The target was single-stranded DNA-binding protein from Spirochaetota.

Target sequence: MATDFNSVTLIGRLTADPVSKYLPSGSAVVEFSIANNYYVSSKNTTEVNYFDVVAFGKIAETVSKYLTKGKQVAIMGTLRQERWQDKDTNAARSKVRIIMQSMQMLGTSGNAAAGMDTAYSPSASSGSVDLGSFEDDDEVPF

Starting minibinder sequence: SEEEVEELIDRMAIRQLMRVLRRARARRITDYEIEFDEKDRALILFVGGGLQLAMPFSKEGLREARRLAEEFRRQQ

Predicted structure:
């Protein structure tokens, strides 16, 4: 039986604290949603996608313990479509979730790793990372 | 193939692990902890007491990640 490739990588911020539970097997499950910003050029605005994310096992336990509302993360995982019938209407329903396989804490919203990245200065970002690290010619004068 | 995809995922995860570890060293952060979970085949990295990475690996990938992390620590 062939398995088709399925992969997603996103950056976003948690919209609320993760919600955790345990399967009958004892394995942890965590659920959360991320806000993923994208630019809409026709409106000259930033809009937001909201994606539902699920993780299992050790990673779920870790996420449940350390991630909170507003934390910025990069996640990688797979899309999974769930299907069921609405119990009131018997209509076919489906929902797509991201099954998270890995995450990296990013950013600045009070995360414990903030010192790591923020010490990587804008001069370095004007360098090179920082190609052309040159503070005396970096911007157009007024 | 699934095997090729799994190896690629392992390789990308190792690259990410090593990048984060090297960045921590460049900033002189020495209090990092790596948890290897053999049951769930996962690596959890804490830097400065905060969660930084959580990644799955194949069995072979986790073994290699452990080896590289140990070698990195010895190099100071």
């Amino acid at each position: 039986m062939a398995t088709d490739f399925n992969s997603v990588t996103l950056i976003g911020r948690l919209t609320a604290d993760p919600v955790s539970k345990y399967l009958p097997s004892g394995s942890a499950v965590v659920e959360f949603s991320i806000a993923n910003n994208y630019y809409v050029s026709s409106k000259n605005t930033t809009e937001v996608n909201y994606f539902d994310v699920v993780a299992f096992g050790k990673i779920a336990e870790t996420v449940s313990k350390y991630l909170t509302k507003g934390k910025q993360v990069a996640i990688m995982g797979t899309l999974r479509q769930e299907r069921w019938q609405d119990k009131d209407t018997n209509a076919a329903r489906s929902k797509v979730r991201i099954i998270m396989q890995s995450m990296q804490m990013l950013g600045t919203s009070g995360n414990a790793a903030a010192g790591m990245d923020t010490a990587y200065s804008p001069s370095a970002s004007s360098g090179s990372v920082d190609l052309g690290s040159f503070e005396d010619d970096d911007e157009v004068p007024f | 193939s699934e095997e090729e995809v799994e190896e690629l995922i392992d390789r990308m995860a190792i690259r990410q692990l090593m990048r984060v570890l090297r960045r921590a060293r460049a900033r002189r952060i020495t209090d990092y902890e790596i948890e290897f979970d053999e049951k769930d085949r996962a690596l959890i990295l804490f830097v400065g007491g905060g969660l930084q990475l959580a990644m799955p690996f194949s069995k072979e990938g986790l073994r290699e990640a452990r080896r590289l992390a140990e070698e990195f620590r010895r190099q100071q």

All structures and binding outcomes described here were computed, not measured.

The first mutant, p.Phe46Leu, left predicted affinity about level with the starting design, which remained the baseline. On the binder's second strand, leucine lay against target Tyr66 as phenylalanine had, although the binder moved. The contact apparently did not require an aromatic ring.

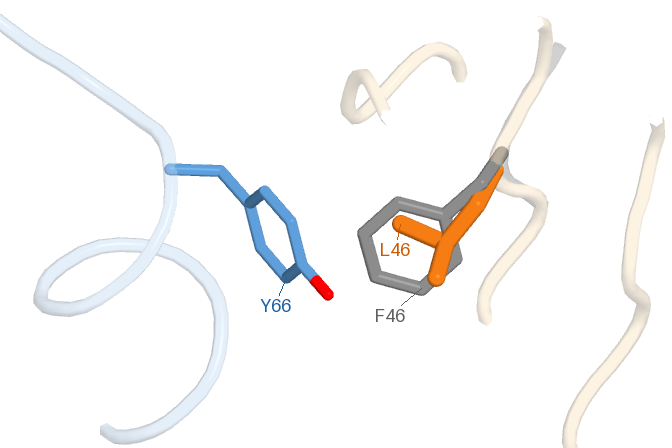
The p.Phe46Leu site near target Tyr66, with the old binder overlaid on the new pose, the old side chain gray, the new one orange and target residues blue. Each close-up shows one of several predicted models, with close polar atoms joined by dashes; the description keeps to bonds found in a majority of the models.

On the same strand, p.Ile44Leu was disfavored by the calculation. Isoleucine had rested against target Lys58 and Thr62, whereas the mutant could not be placed reliably. Isoleucine branches at its beta carbon, a shape that suits strands, and leucine may have supported this one less well.

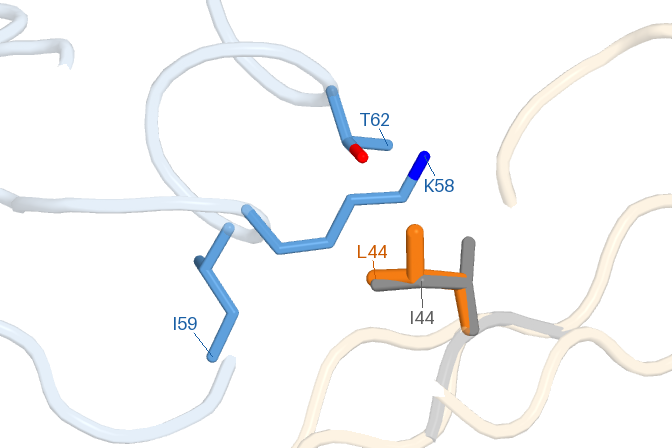
The p.Ile44Leu mutant overlaid on the baseline pose, beside target Lys58, Ile59 and Thr62.

The charge reversal p.Arg27Glu, in the first helix, made little difference to predicted binding. Arginine had touched target Ala119; in the repositioned complex, glutamate found no lasting partner. That contact appeared dispensable.

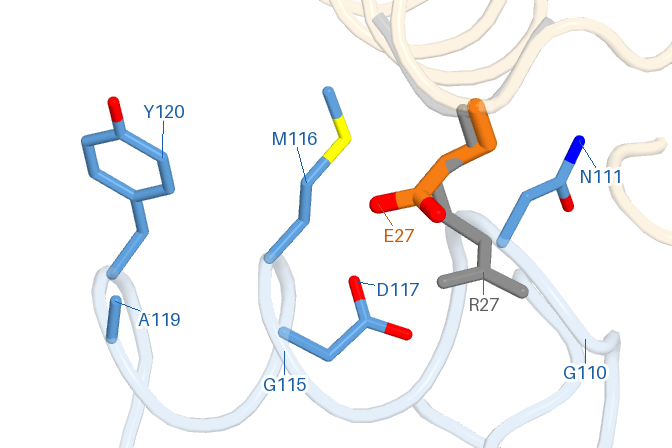
The p.Arg27Glu site, with target residues including Met116, Ala119 and Tyr120.

With p.Pro56Glu, on the third strand, predicted affinity rose sharply. Proline had leaned against target Gln101 and Ser102, while glutamate kept contact with Gln101 and added backbone hydrogen bonding to it. The binder also resettled, bringing its Met12 against target Met76 and its Val20 and Arg23 against target Leu131. Proline lacks an amide hydrogen and restricts the backbone, so the gain plausibly came from better strand pairing rather than from the new charge. This mutant became the baseline.

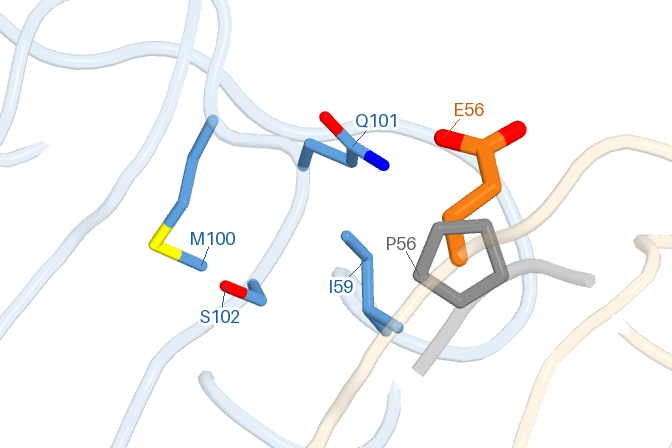
The p.Pro56Glu site, with target Ile59, Met100, Gln101 and Ser102.

Predicted binding was weaker than this new baseline after p.Ala54Phe, also on the third strand. Phenylalanine retained alanine's contacts with target Ile59 and Met103, including the backbone hydrogen bond to Met103, and reached Lys58 and Thr62 as well. Meanwhile, the salt bridge to target Lys58 passed from binder Glu35 to Asp37, and binder Asp40 left target Gly57. The bulky ring may have disturbed its surroundings more than its added contacts could repay.

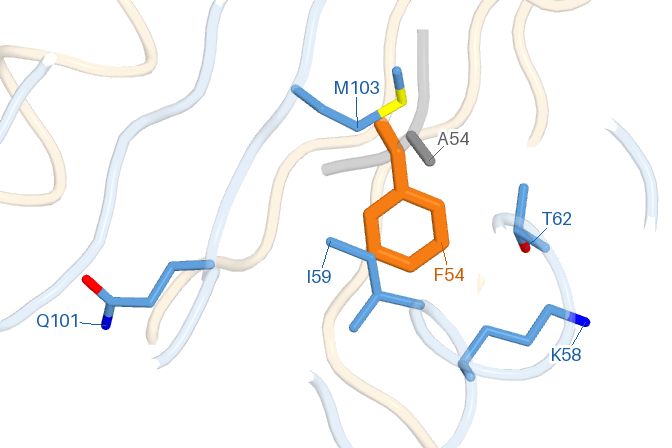
The p.Ala54Phe site, with target Lys58, Ile59, Thr62, Gln101 and Met103.

At the adjacent position, p.Met55Gln lowered predicted affinity. Methionine had sat against target Ser102, but glutamine only grazed Ile59, Gln101 and Ser102. The binder moved, and its Val20, Arg23 and Gln52 parted from target Leu131. A polar amide probably fitted here less well than a flexible nonpolar chain.

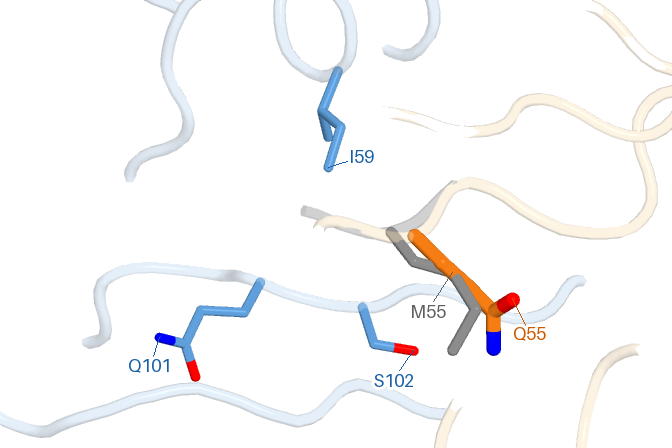
The p.Met55Gln site, with target Ile59, Gln101 and Ser102.

The calculation was essentially indifferent to p.Met12Glu in the first helix. The contact with target Met76 disappeared, and glutamate made no steady replacement. As the complex rearranged, binder Val20, Arg23 and Gln52 left target Leu131, but Val20 and Gln52 met target Met116, and binder Gln16 met target Tyr120. These new contacts may have offset the losses.

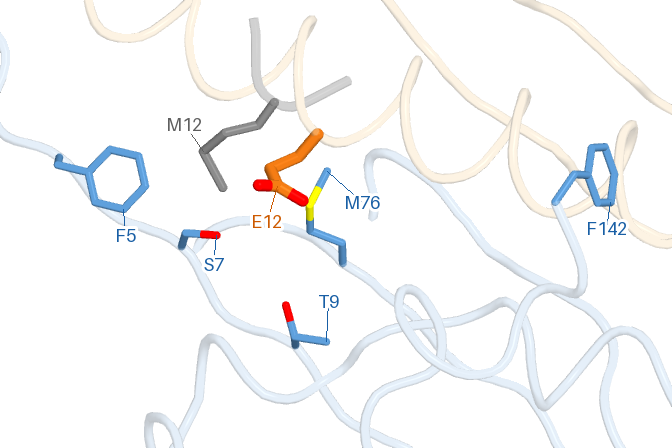
The p.Met12Glu site, with target residues including Phe5, Met76 and Phe142.

Near the start of that helix, p.Glu2Ala left predicted binding much as it was. Both side chains touched target Thr3, suggesting that glutamate's length and charge added little.

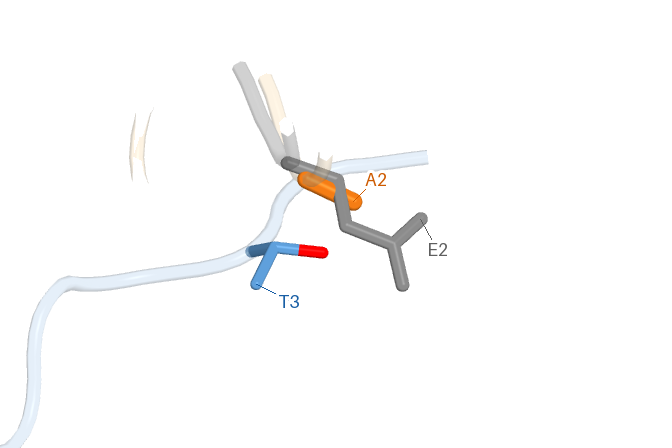
The p.Glu2Ala site, with target Thr3.

Predicted affinity also held steady with p.Ala24Pro, farther along the helix. Alanine had touched target Leu131, whereas proline had no consistent partner, and the displaced binder lost the Leu131 contacts of its Val20, Arg23 and Gln52 too. Proline usually strains a helix, and the contacts did not explain why it was tolerated. The baseline still carried p.Pro56Glu alone.

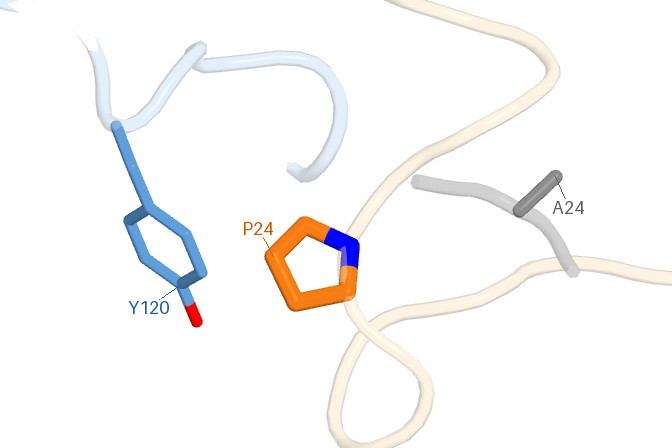
The p.Ala24Pro site near target Tyr120, with the old binder overlaid on the new pose.

Back on the third strand, p.Ala54Asn was strongly disfavored by the calculation. Alanine had fitted against target Ile59 and Met103, but no dependable binding arrangement emerged with asparagine. A polar amide would be costly to bury between those hydrophobic residues. Together with the phenylalanine result, this suggested a need for a small, nonpolar side chain.

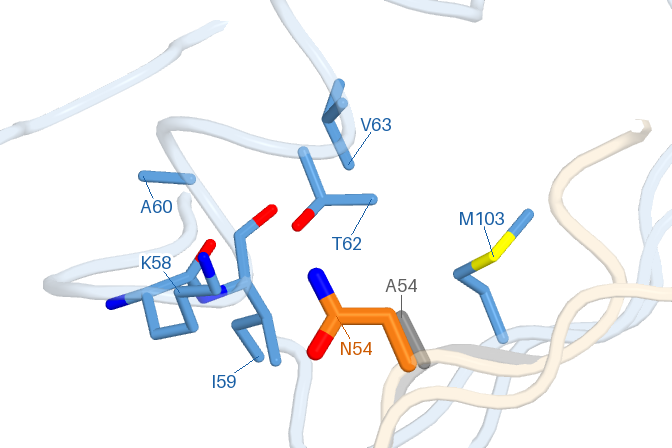
The p.Ala54Asn mutant overlaid on the baseline pose, with target residues including Ile59, Thr62 and Met103.

The helix mutation p.Arg23Tyr gave weaker predicted binding. Tyrosine did not keep arginine's contact with target Leu131 or establish another, and binder Val20 and Gln52 also left Leu131 as the binder shifted. Similar losses had been tolerated in other mutants, so they did not by themselves explain the decline.

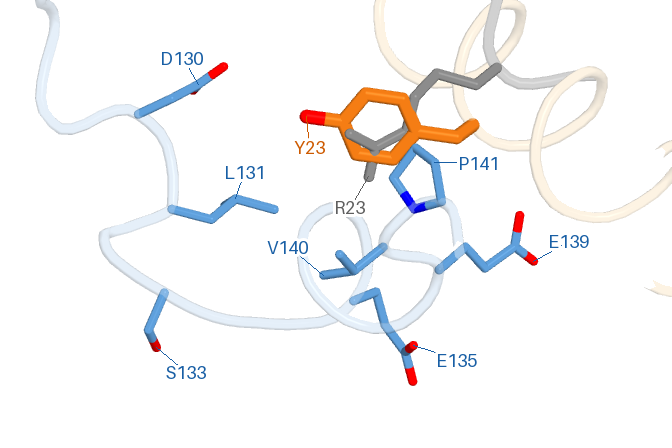
The p.Arg23Tyr site, with target residues including Asp130, Leu131 and Glu135.

With p.Leu51Ile, on the third strand, predicted affinity fell. Leucine had nestled among target Thr62, Tyr66, Met103 and Met105. Isoleucine kept Thr62 and Tyr66 but missed the methionines, and binder Ala54 lost its packing against Met103. Moving the branch toward the backbone apparently spoiled the fit to this largely hydrophobic patch.

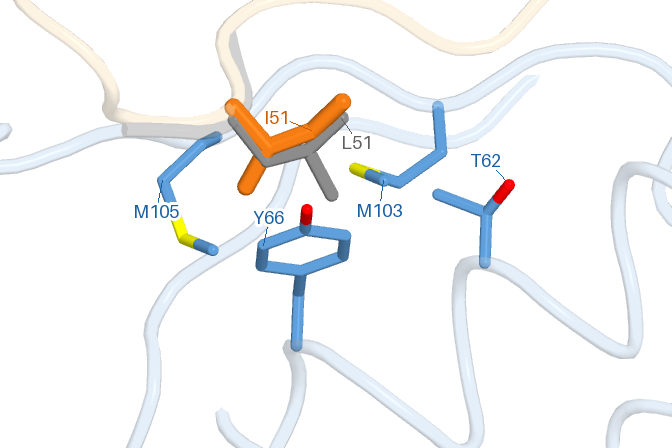
The p.Leu51Ile site, with target Thr62, Tyr66, Met103 and Met105.

On the same strand, p.Leu53His made predicted binding far weaker. Histidine touched target Gln104 as leucine had, and even added a hydrogen bond to it. However, the binder moved, separating its Met12 from target Met76 and its Val20 and Arg23 from target Leu131. The new bond seemingly could not compensate for a poorer overall fit.

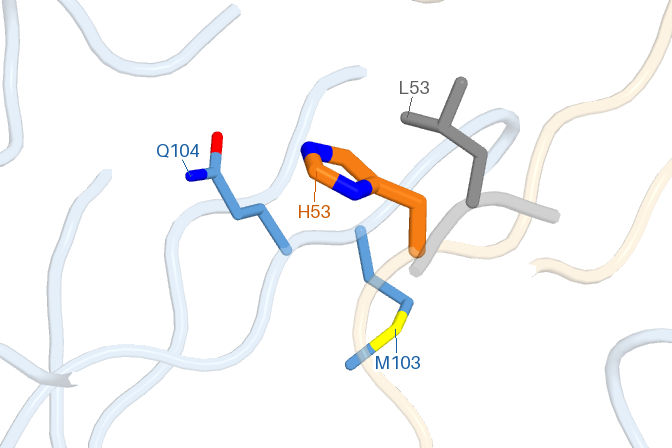
The p.Leu53His site, with target Met103 and Gln104.

The mutant p.Leu53Phe brought a steep fall in predicted affinity. Contact with target Gln104 survived, but the binder again shifted and lost the same helix contacts. Because phenylalanine is nonpolar, ring shape or bulk was a likelier shared cause than polarity.

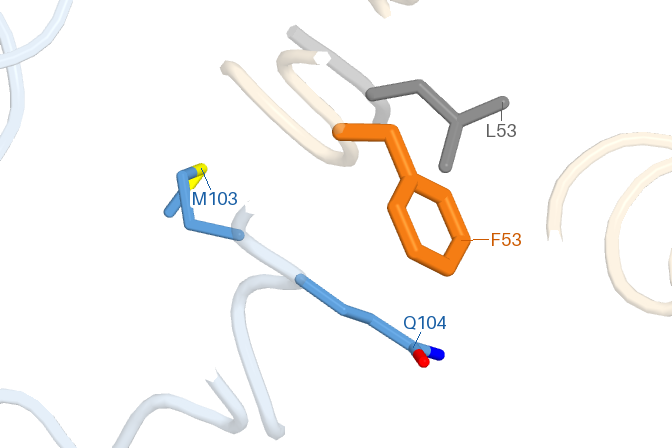
The p.Leu53Phe site, with target Met103 and Gln104.

At the same position, p.Leu53Pro was heavily disfavored by the calculation. Where leucine had lain against target Gln104, proline yielded no trustworthy model of the complex. It probably distorted the strand between binder Gln52 and Ala54, whose backbones had paired with target Met105 and Met103.

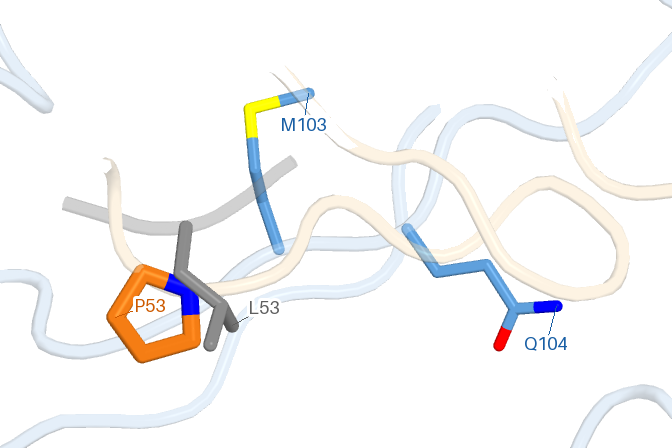
The p.Leu53Pro site, with target Met103 and Gln104.

On the second strand, p.Ile44Val left predicted affinity about unchanged and was not carried forward. The shorter side chain kept contact with target Lys58 but lost Thr62. Valine shares isoleucine's beta branch and leucine does not, supporting the idea that branching mattered more than reach.

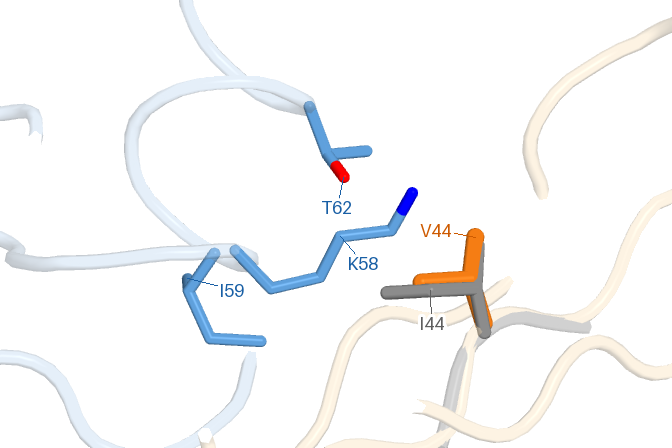
The p.Ile44Val site, with target Lys58, Ile59 and Thr62.

After p.Ile44Pro, predicted binding was much weaker. The arrangement that had placed isoleucine against target Lys58 and Thr62 gave way to an uncertain one. Proline disrupts regular strand hydrogen bonding, so this result also pointed to a structural role for the position.

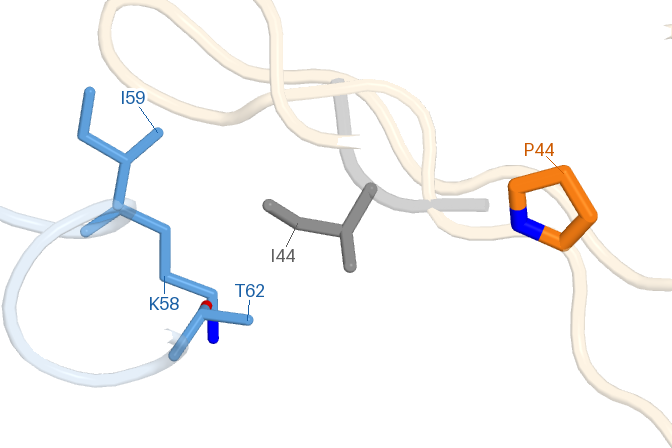
The p.Ile44Pro mutant overlaid on the baseline pose, beside target Lys58, Ile59 and Thr62.

In the first helix, p.Ala13Leu was favored by the calculation. Alanine had scarcely reached target Met76, whereas leucine settled against it, although binder Ala54 lost its packing against target Met103. The longer hydrophobic side chain probably filled spare room beside the methionine. This mutation joined p.Pro56Glu in the baseline.

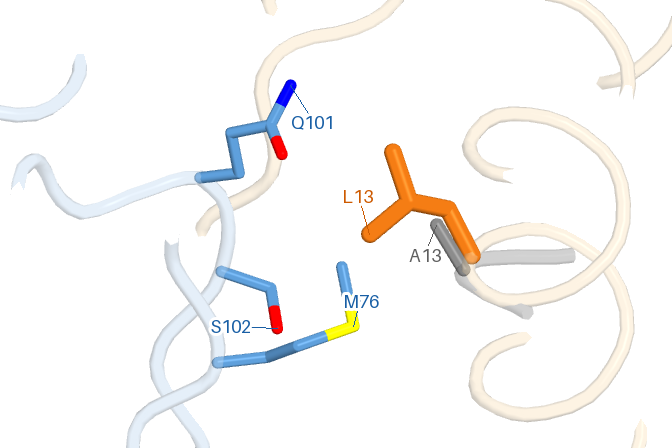
The p.Ala13Leu site, with target Met76, Gln101 and Ser102.

Adding p.Val20Met to the same helix lowered predicted affinity relative to that baseline. Methionine preserved valine's contact with target Leu131 and also reached Gln104, while binder Val47 gained a contact with target Val129. These additions did not explain the decline, though crowding was possible.

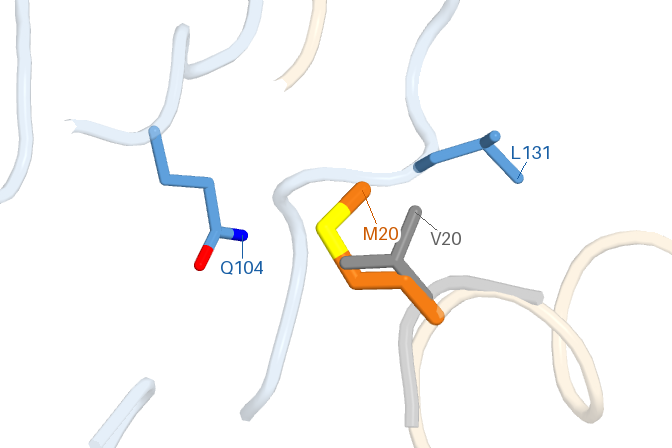
The p.Val20Met site, with target Gln104 and Leu131.

The best design overall was p.Ala13Leu/p.Pro56Glu, with a confidently modelled interface and far stronger predicted binding than the starting design.

Final sequence: SEEEVEELIDRMLIRQLMRVLRRARARRITDYEIEFDEKDRALILFVGGGLQLAMEFSKEGLREARRLAEEFRRQQ

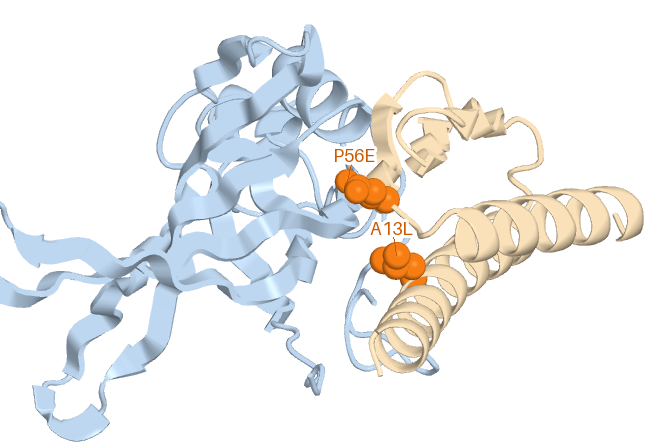
The whole final complex, with the target pale blue, the binder pale orange and the p.Ala13Leu/p.Pro56Glu side chains as orange spheres.

Against this target, the predictions favored a binder strand that paired through the backbones of Gln52, Ala54 and Glu56 with target Met105, Met103 and Gln101. Position 56 appeared to need a backbone free to hydrogen bond, though glutamate was the only replacement tried. The preferred side chains along the strand were nonpolar and particular in shape: Leu51 for the target patch of Thr62, Tyr66, Met103 and Met105, Leu53 against target Gln104, a small Ala54 beside target Ile59, and Met55 against target Ser102.

Around that strand, the predictions favored a beta-branched residue at binder position 44 near target Lys58, and leucine over alanine at position 13 against target Met76. Binder Val20 and Arg23 fared better than their replacements, while positions 2, 12, 24, 27 and 46 tolerated the mutations tried. The calculation argued against proline at binder positions 44, 53 and 56, rings at 53 and 54, polar amides at 54 and 55, and exchanging leucine and isoleucine at 44 or 51. Extra contacts alone did not ensure stronger predicted binding.